Substitutions in a minibinder against a TetR family regulator

The target is a TetR family transcriptional regulator C-terminal domain-containing protein from Streptomyces.

Target sequence: MRGCPFLDAAAEYPDPDSAVHSCARDRKLLMLRLVTDLVTELGCREPAALAEQLVTLADGAAARARVLDDPEYGRHARAAAEILLDHARTGTG

Starting minibinder: MSKLEKDLLKILFAYVEVDKDNGEITFYDDDDEEVFSTTPNELKEKIKELASSDRGASSIKDIIAVKVVDAYEELDGDDEEAEEFEEKLFKDL

This is the structural model for those sequences.
């Protein structure tokens, strides 16, 4: 089960357990791993939790911007992400 | 913030448009300013140019690839092009 070879069938009949959902899940997990690695390299505290927060904000920003047709929602999420990232850095200043 | 932190947030909150007529891929920041545009055949080289500076830049390229694949899946449902494109990007990167 390579994750994405069933894309054609899933596209016509969306199903939570389909190969399409598996591919989407794999991409979400990959994004989380990539962000975790990056914030770990930056020396952030609790990098796994921070990465979860960052990807949640990014996914939410994308969903809200698309549904509400307003990129301003992305700026709000990015501003929150900046605060989280600054807070998670070591306190050495 | 550091340059890498700024680049992470810029790319993570960027949004991607794919022109399904000509395949052009355009990245916009959250101010609706074009960051760059490319084509599927040139995307690998473009990402390598963006990522050439350091280790954090390597993670940035993978994040870009994930966002491009997500944008491809939003076109008329899940085109097998998006899955083949993802495999090519990650195999060669």
């Amino acid at each position: 089960m390579r994750g994405c070879p069933f894309l054609d069938a899933a596209a016509e009949y969306p199903d939570p357990d389909s190969a399409v959902h598996s591919c989407a899940r794999d991409r979400k997990l990959l994004m989380l791993r990539l962000v975790t690695d990056l914030v770990t390299e930056l020396g952030c505290r609790e990098p796994a939790a921070l990465a979860e927060q960052l990807v949640t904000l990014a996914d939410g920003a994308a969903a809200r911007a698309r549904v509400l047709d307003d990129p301003e929602y992305g700026r709000h999420a990015r501003a929150a992400a900046e605060i989280l990232l600054d807070h998670a850095r070591t306190g050495t200043g | 913030m550091s340059k890498l932190e700024k680049d992470l947030l810029k790319i993570l909150f960027a949004y991607v448009e794919v022109d399904k007529d000509n395949g052009e891929i355009t990245f916009y920041d959250d101010d609706d300013e074009e960051v760059f545009s490319t084509t599927p055949n040139e995307l690998k080289e473009k990402i390598k140019e963006l990522a050439s500076s350091d280790r954090g830049a390597s993670s940035i390229k993978d994040i870009i690839a994930v966002k491009v694949v997500d944008a491809y899946e939003e076109l008329d449902g899940d085109d097998e092009e998006a899955e083949e494109f993802e495999e090519k990007l990650f195999k060669d990167l």

The structures and binding effects below, however plausible, are computed predictions rather than measurements.

1. Each step alters the parent, the best binder so far. Binder L9 rests against target E82 and L85, while K67 grazes target M31. Would L9N with K67Q be a gain or a loss for binding? Result: A large predicted loss, so the parent stays. No reliable binding arrangement emerges. Polar asparagine probably suits the leucine's contact poorly, though K67Q may share responsibility.

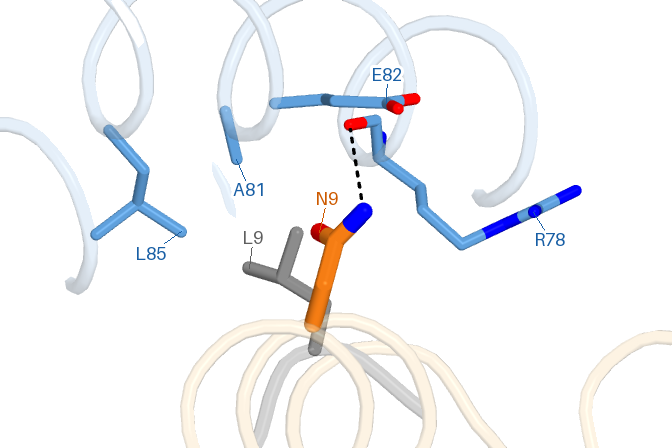
L9N near target R78, A81, E82 and L85, with the old side chain gray, the new one orange and target residues blue. Dashes in these pictures mark polar contacts in a single prediction; some don't hold up in repeat predictions, and the text doesn't count them.

2. Binder E5 touches target L42 and forms a salt bridge with R89; E83 brushes target C4 and C23. Do E5Q and E83K impair binding? Result: No; predicted binding is left intact, and the parent stays. The binder repositions and K83 makes no lasting contact. Q5 hydrogen-bonds to target D86 and R89, perhaps compensating for the salt bridge.

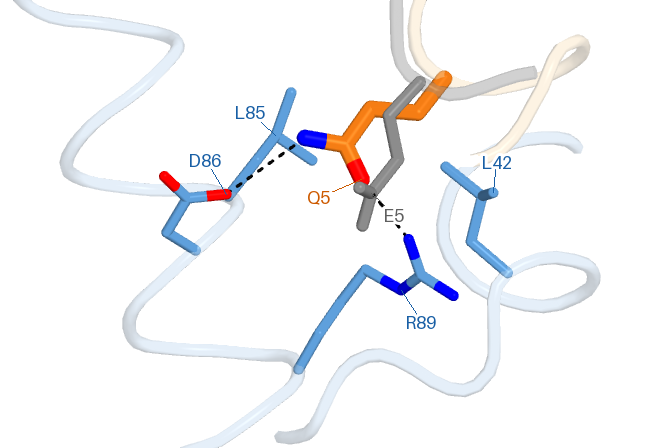
E5Q with target L42, L85, D86 and R89.

3. Binder L8 just reaches target L38 and V39, and E73 pairs with target R27. Would the binder bind better or worse after L8M and E73I? Result: Neither, it should be similar, and both are dropped. M8 settles against target L38, V39 and L85, and I73 against F6 and R27. Added nonpolar contact may offset the lost charge pair.

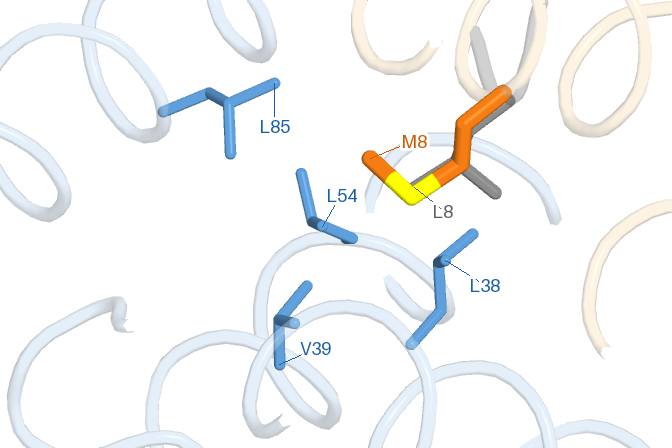
L8M with target L38, V39, L54 and L85.

4. Binder M1 touches target E82, S59 meets L38, I63 covers M31 and L34, and E74 pairs with R66. Would M1H, S59L, I63Y and E74W be a gain or a loss? Result: A predicted loss; none is kept. The binder moves, and although L59 gains target L34, Y63 loses it, while H1 and W74 disengage. These forfeited contacts probably outweigh the addition.

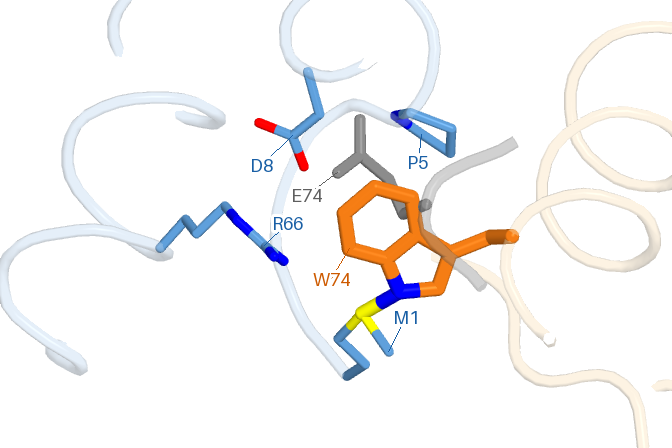
E74W near target M1, P5, D8 and R66.

5. Binder D30 lies against target G74 and R75 and forms a salt bridge with R78; E80 has no regular partner. Do D30W and E80Y impair binding? Result: No; modelled binding holds steady, and neither is kept. W30 spreads over target A62, A65, P71 and G74, and Y80 grazes R2. The indole's broad surface may make up for leaving the arginines.

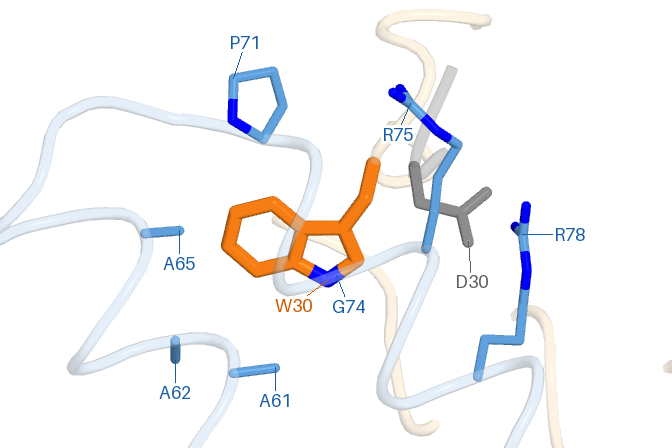
D30W with target A62, A65, P71, G74, R75 and R78.

6. Binder E5 and E73 pair with target R89 and R27 respectively, D62 touches L34, and E83 skims C4 and C23. Would binding be better or worse after E5D, D62V, E73W and E83M? Result: Worse, the prediction says, so the parent stays. D5 and V62 retain their partners, W73 trades target R27 for F6, and M83 brushes A19. Binder L4, D32 and E74 also lose contacts, which may contribute, but no single cause stands out.

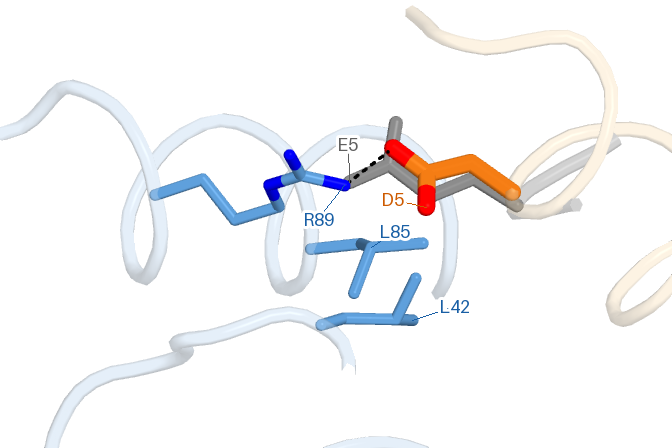
E5D with target L42, L85 and R89.

7. In helix 4, binder E80 is free of the target, and E83 only skims target C4 and C23. Would E80P with E83L be a gain or a loss? Result: Neither one is predicted, and the parent stays. P80 remains unengaged and L83 grazes target C23. Proline can disrupt helices, but this stretch seems to contribute little to the interface.

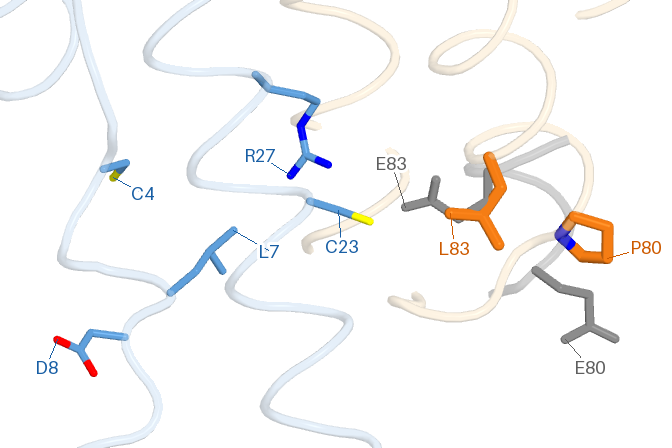
E83L and E80P near target C4, L7, D8, C23 and R27.

8. Binder L8 brushes target L38 and V39, D30 pairs with R78, S59 meets L38, and D79 has no stable contact. Do L8F, D30T, S59L and D79E impair binding? Result: No, they improve predicted binding, and all four enter the new parent. F8 nestles among target V35, L38, V39 and L54, and L59 lies against D37 and L38. T30 touches target G74, R75 and R78 without a salt bridge, while E79 stays free. Fuller coverage of the hydrophobic surface plausibly helps, though no substitution is tested alone.

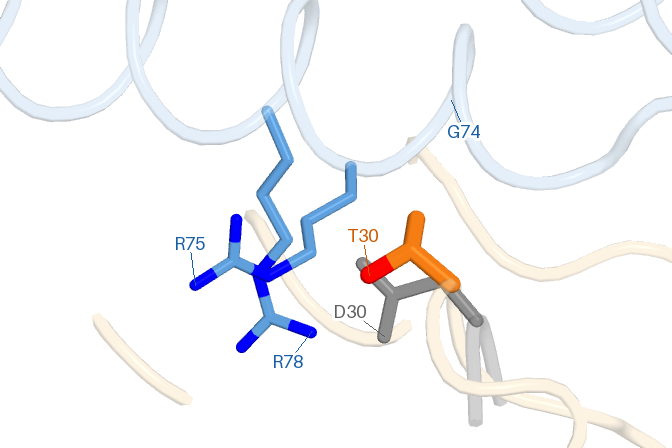
D30T with target G74, R75 and R78.

9. Binder F13 sits among target L57, A58, A61, A77, R78 and A81. Binder I60 grazes target L38, D70 pairs with R27, and E86 touches F6 and V20. Would binding be better or worse after F13K, I60L, D70A and E86M? Result: Far worse in the prediction, with no credible complex; all are discarded. Putting a charge into a largely nonpolar pocket makes F13K the leading suspect.

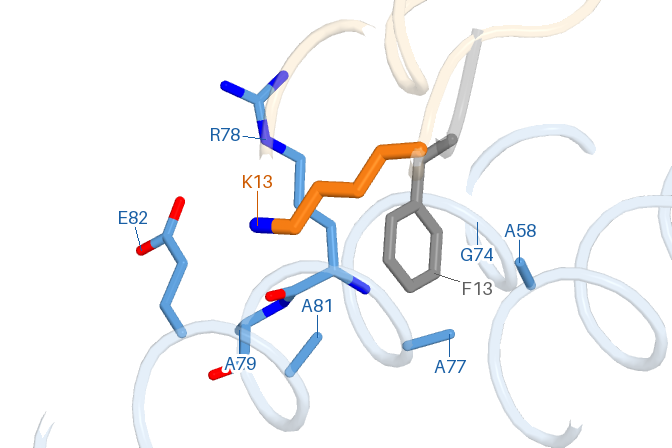
F13K laid onto the parent's pose, near target A58, A77, R78 and A81.

10. Binder L59 touches target D37 and L38, D70 pairs with R27, E79 is unengaged, and E83 brushes V20. Would L59M, D70N, E79Q and E83R be a gain or a loss? Result: Neither, by prediction, so the parent stays. M59 contacts target L38 and E41, N70 only grazes R27, and R83 disengages. Q79 hydrogen-bonds to the backbone of target V20, possibly balancing the lost salt bridge.

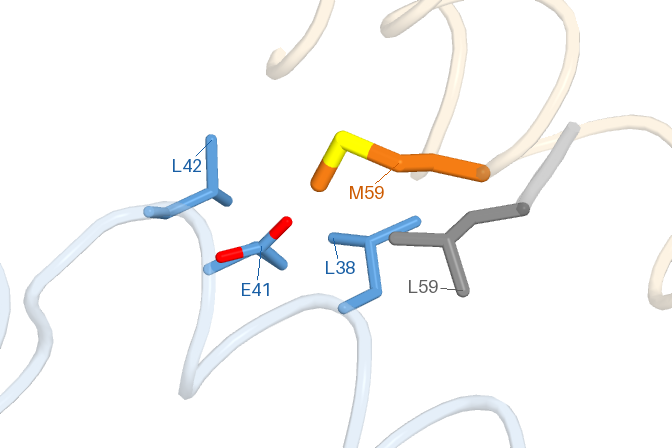
L59M with target L38, E41 and L42, the old binder laid onto the new pose.

11. Binder F13 occupies its alanine-lined pocket on the target, and K67 lightly touches target M31. Do F13E and K67L impair binding? Result: Yes, predicted binding is severely impaired, and both are dropped. No dependable arrangement is found. Together with step 9, this suggests the pocket rejects either charge, although K67 also changes in the poorly faring step 1 and cannot be cleared.

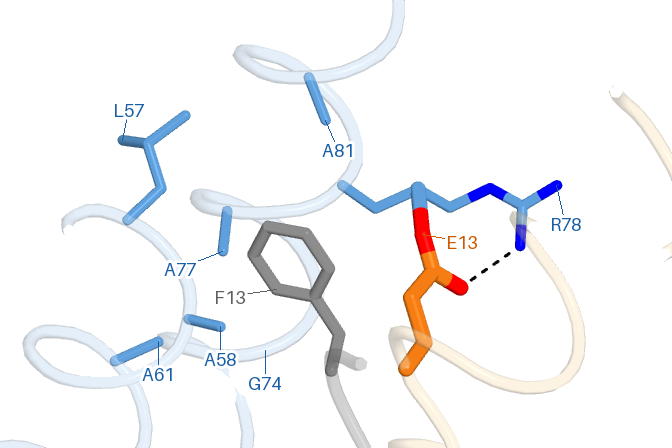
F13E with target L57, A58, A61, A77, R78 and A81.

12. Binder K6 skims target R78, and E83 skims target V20. Would binding be better or worse after K6Q and E83F? Result: Neither, it should be similar, and the parent stays. Q6 keeps the same light touch and F83 leans on target R2. Both positions seem too peripheral to matter much.

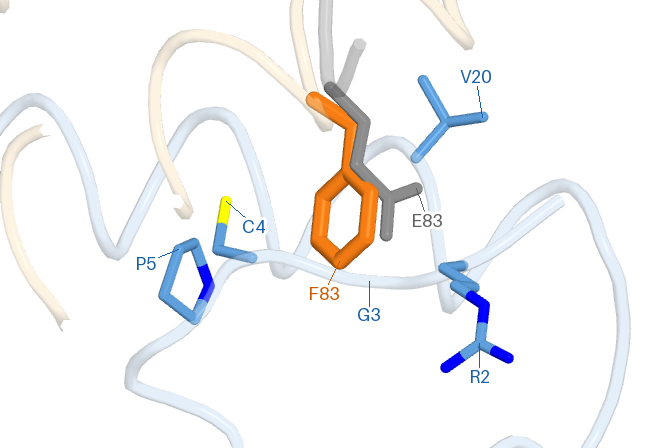
E83F near target R2, G3, C4, P5 and V20.

13. Binder L4 rests on target L42, R55 forms a salt bridge with E41, A82 is unengaged, and E87 grazes V20. Would L4I, R55M, A82M and E87M be a gain or a loss? Result: Neither one in the model; none is kept. I4 only brushes target L42, and no new methionine holds a contact. The salt bridge appears dispensable, perhaps because binder L59 now reaches target E41.

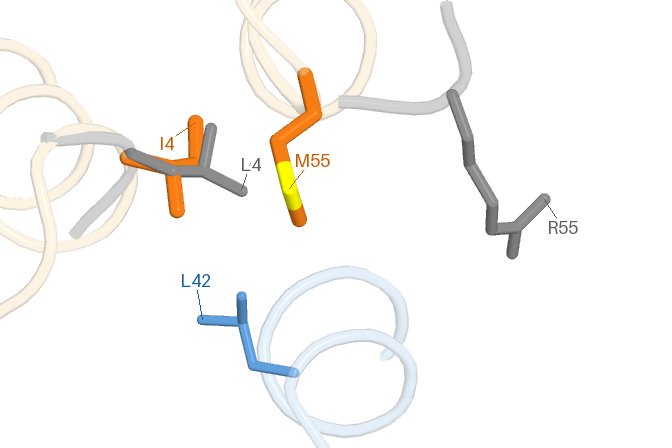
R55M and L4I with target L42, the old binder laid onto the new pose.

14. Binder I60 just reaches target L38, while E73 lies against target R27 in a salt bridge. Do I60T and E73A impair binding? Result: No, they improve predicted binding, and both join the new parent. T60 still grazes target L38 and A73 loses contact, so neither explains the gain directly. The binder resettles, which may be what helps: its T30 now hydrogen-bonds with target R75 and R78, and its V66 reaches target L34.

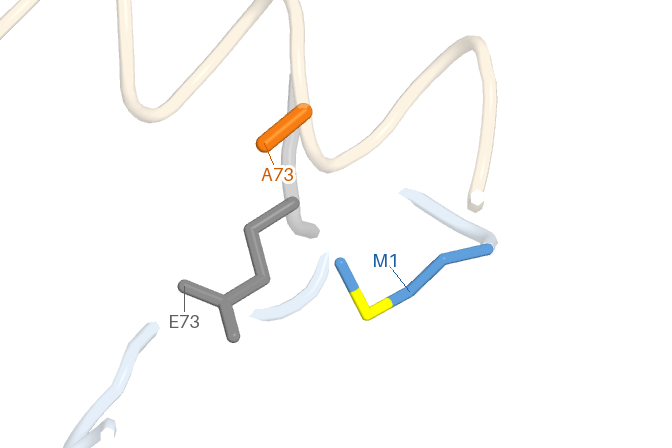
E73A near target M1, the old binder laid onto the new pose.

15. Binder T30 hydrogen-bonds with target R75 and R78, E34 is unengaged, L59 touches L38, and E86 pairs with R27. Would binding be better or worse after T30D, E34L, L59S and E86F? Result: Much worse, as computed; the parent stays. D30 swaps the hydrogen bonds for a salt bridge to target R78, S59 still meets L38, and L34 and F86 on the binder find no partner. Undoing half of step 8 may be costly, but the other two substitutions could also matter.

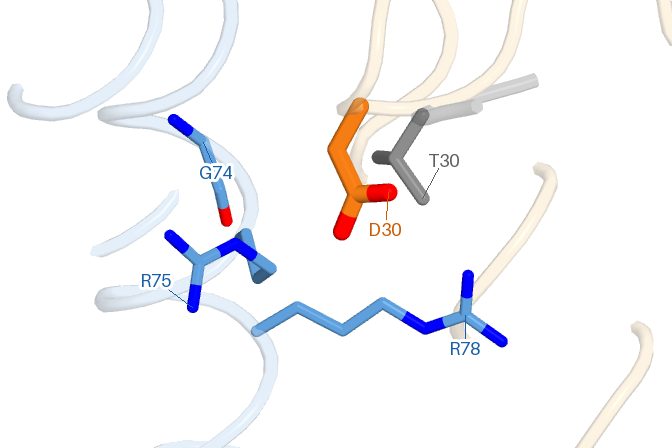
T30D with target G74, R75 and R78.

16. Neither binder Y15, in strand 1, nor E84, in helix 4, has a persistent target contact. Would Y15Q with E84K be a gain or a loss? Result: A large predicted loss, and both are dropped. Q15 brushes target A65, K84 stays free, and binder D70 leaves target F6. These small changes hardly explain so steep a drop.

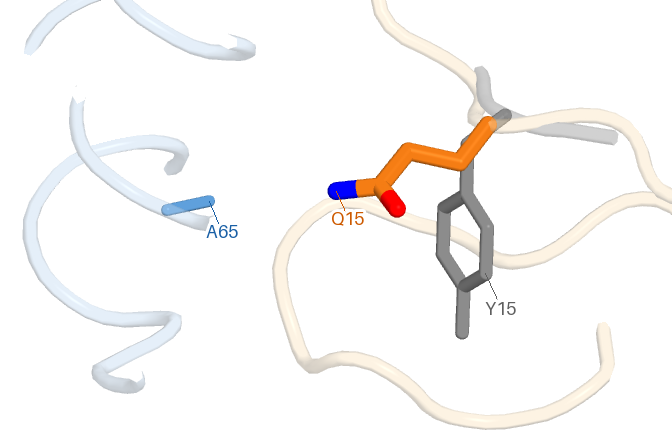
Y15Q near target A65.

17. Binder Y15 and E24, the latter in strand 2, both lack regular target partners. Do Y15Q and E24I impair binding? Result: Yes, modelled binding is impaired, so the parent stays. Neither new residue engages, but binder T30 loses its backbone hydrogen bond to target R75. Two setbacks sharing Y15Q suggest that the tyrosine supports the binder's own structure.

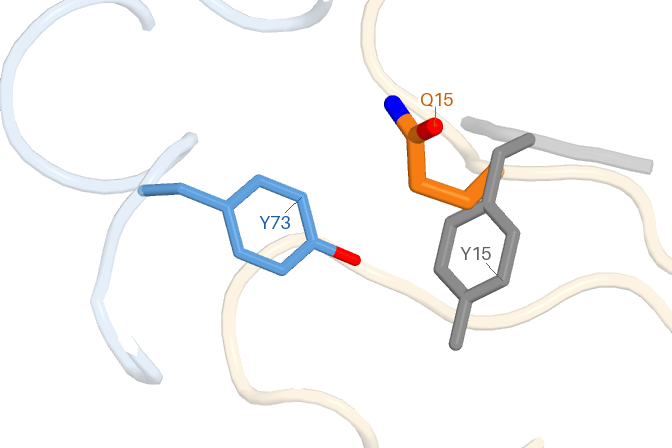
Y15Q near target Y73.

18. In helix 3, binder S58 is unengaged, and V66 sits against target L30, M31 and L34. Would binding be better or worse after S58K and V66L? Result: Worse, by prediction, and neither is kept. K58 makes no lasting contact, L66 exchanges target L34 for R27, and binder E86 loses its salt bridge to R27. The longer leucine may fit less well, though S58K could contribute.

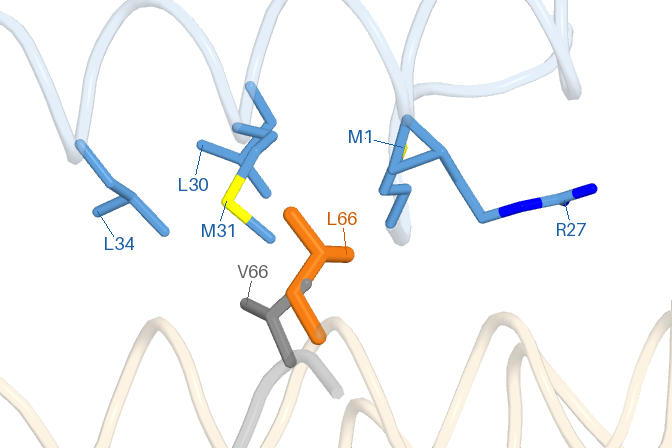
V66L with target R27, L30, M31 and L34.

The best design comes from step 14 and carries L8F, D30T, S59L, I60T, E73A and D79E. It is predicted to bind far better than the starting binder, with a confidently modelled interface.

Final sequence: MSKLEKDFLKILFAYVEVDKDNGEITFYDTDDEEVFSTTPNELKEKIKELASSDRGASLTKDIIAVKVVDAYAELDGDEEEAEEFEEKLFKDL

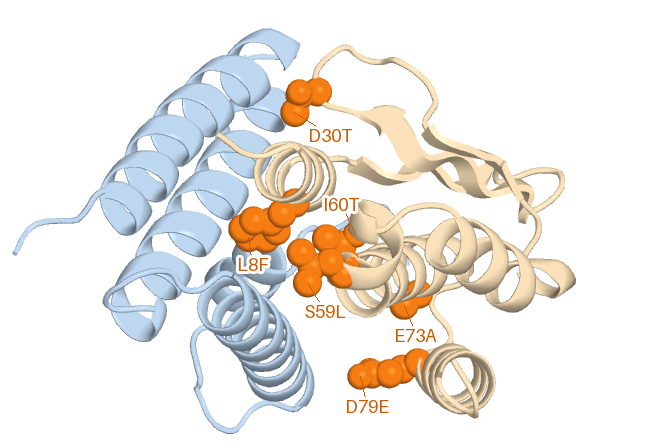
The whole final complex, with the target pale blue, the binder pale orange and side chains that differ from the start as orange spheres.

The predictions favor a hydrophobic face on binder helix 1: F13 in the pocket around target A58, A61 and A77, L9 against target A81, E82 and L85, and F8 and L12 by target L54. On helix 3, they favor nonpolar L59, I63 and V66 along target L30, M31, L34 and L38.

Around this core, the best design uses binder T30 to hydrogen-bond with target R75 and R78, and acidic E5, D31, D70 and E86 to meet target arginines. Individual salt bridges often seem replaceable, and position 73 can be small.

The predictions argue against charge at binder position 13, a polar residue at 9, added bulk at 63 or 66, and replacing Y15 with glutamine. Each of these warnings comes from substitutions made in combination, so each remains an inference.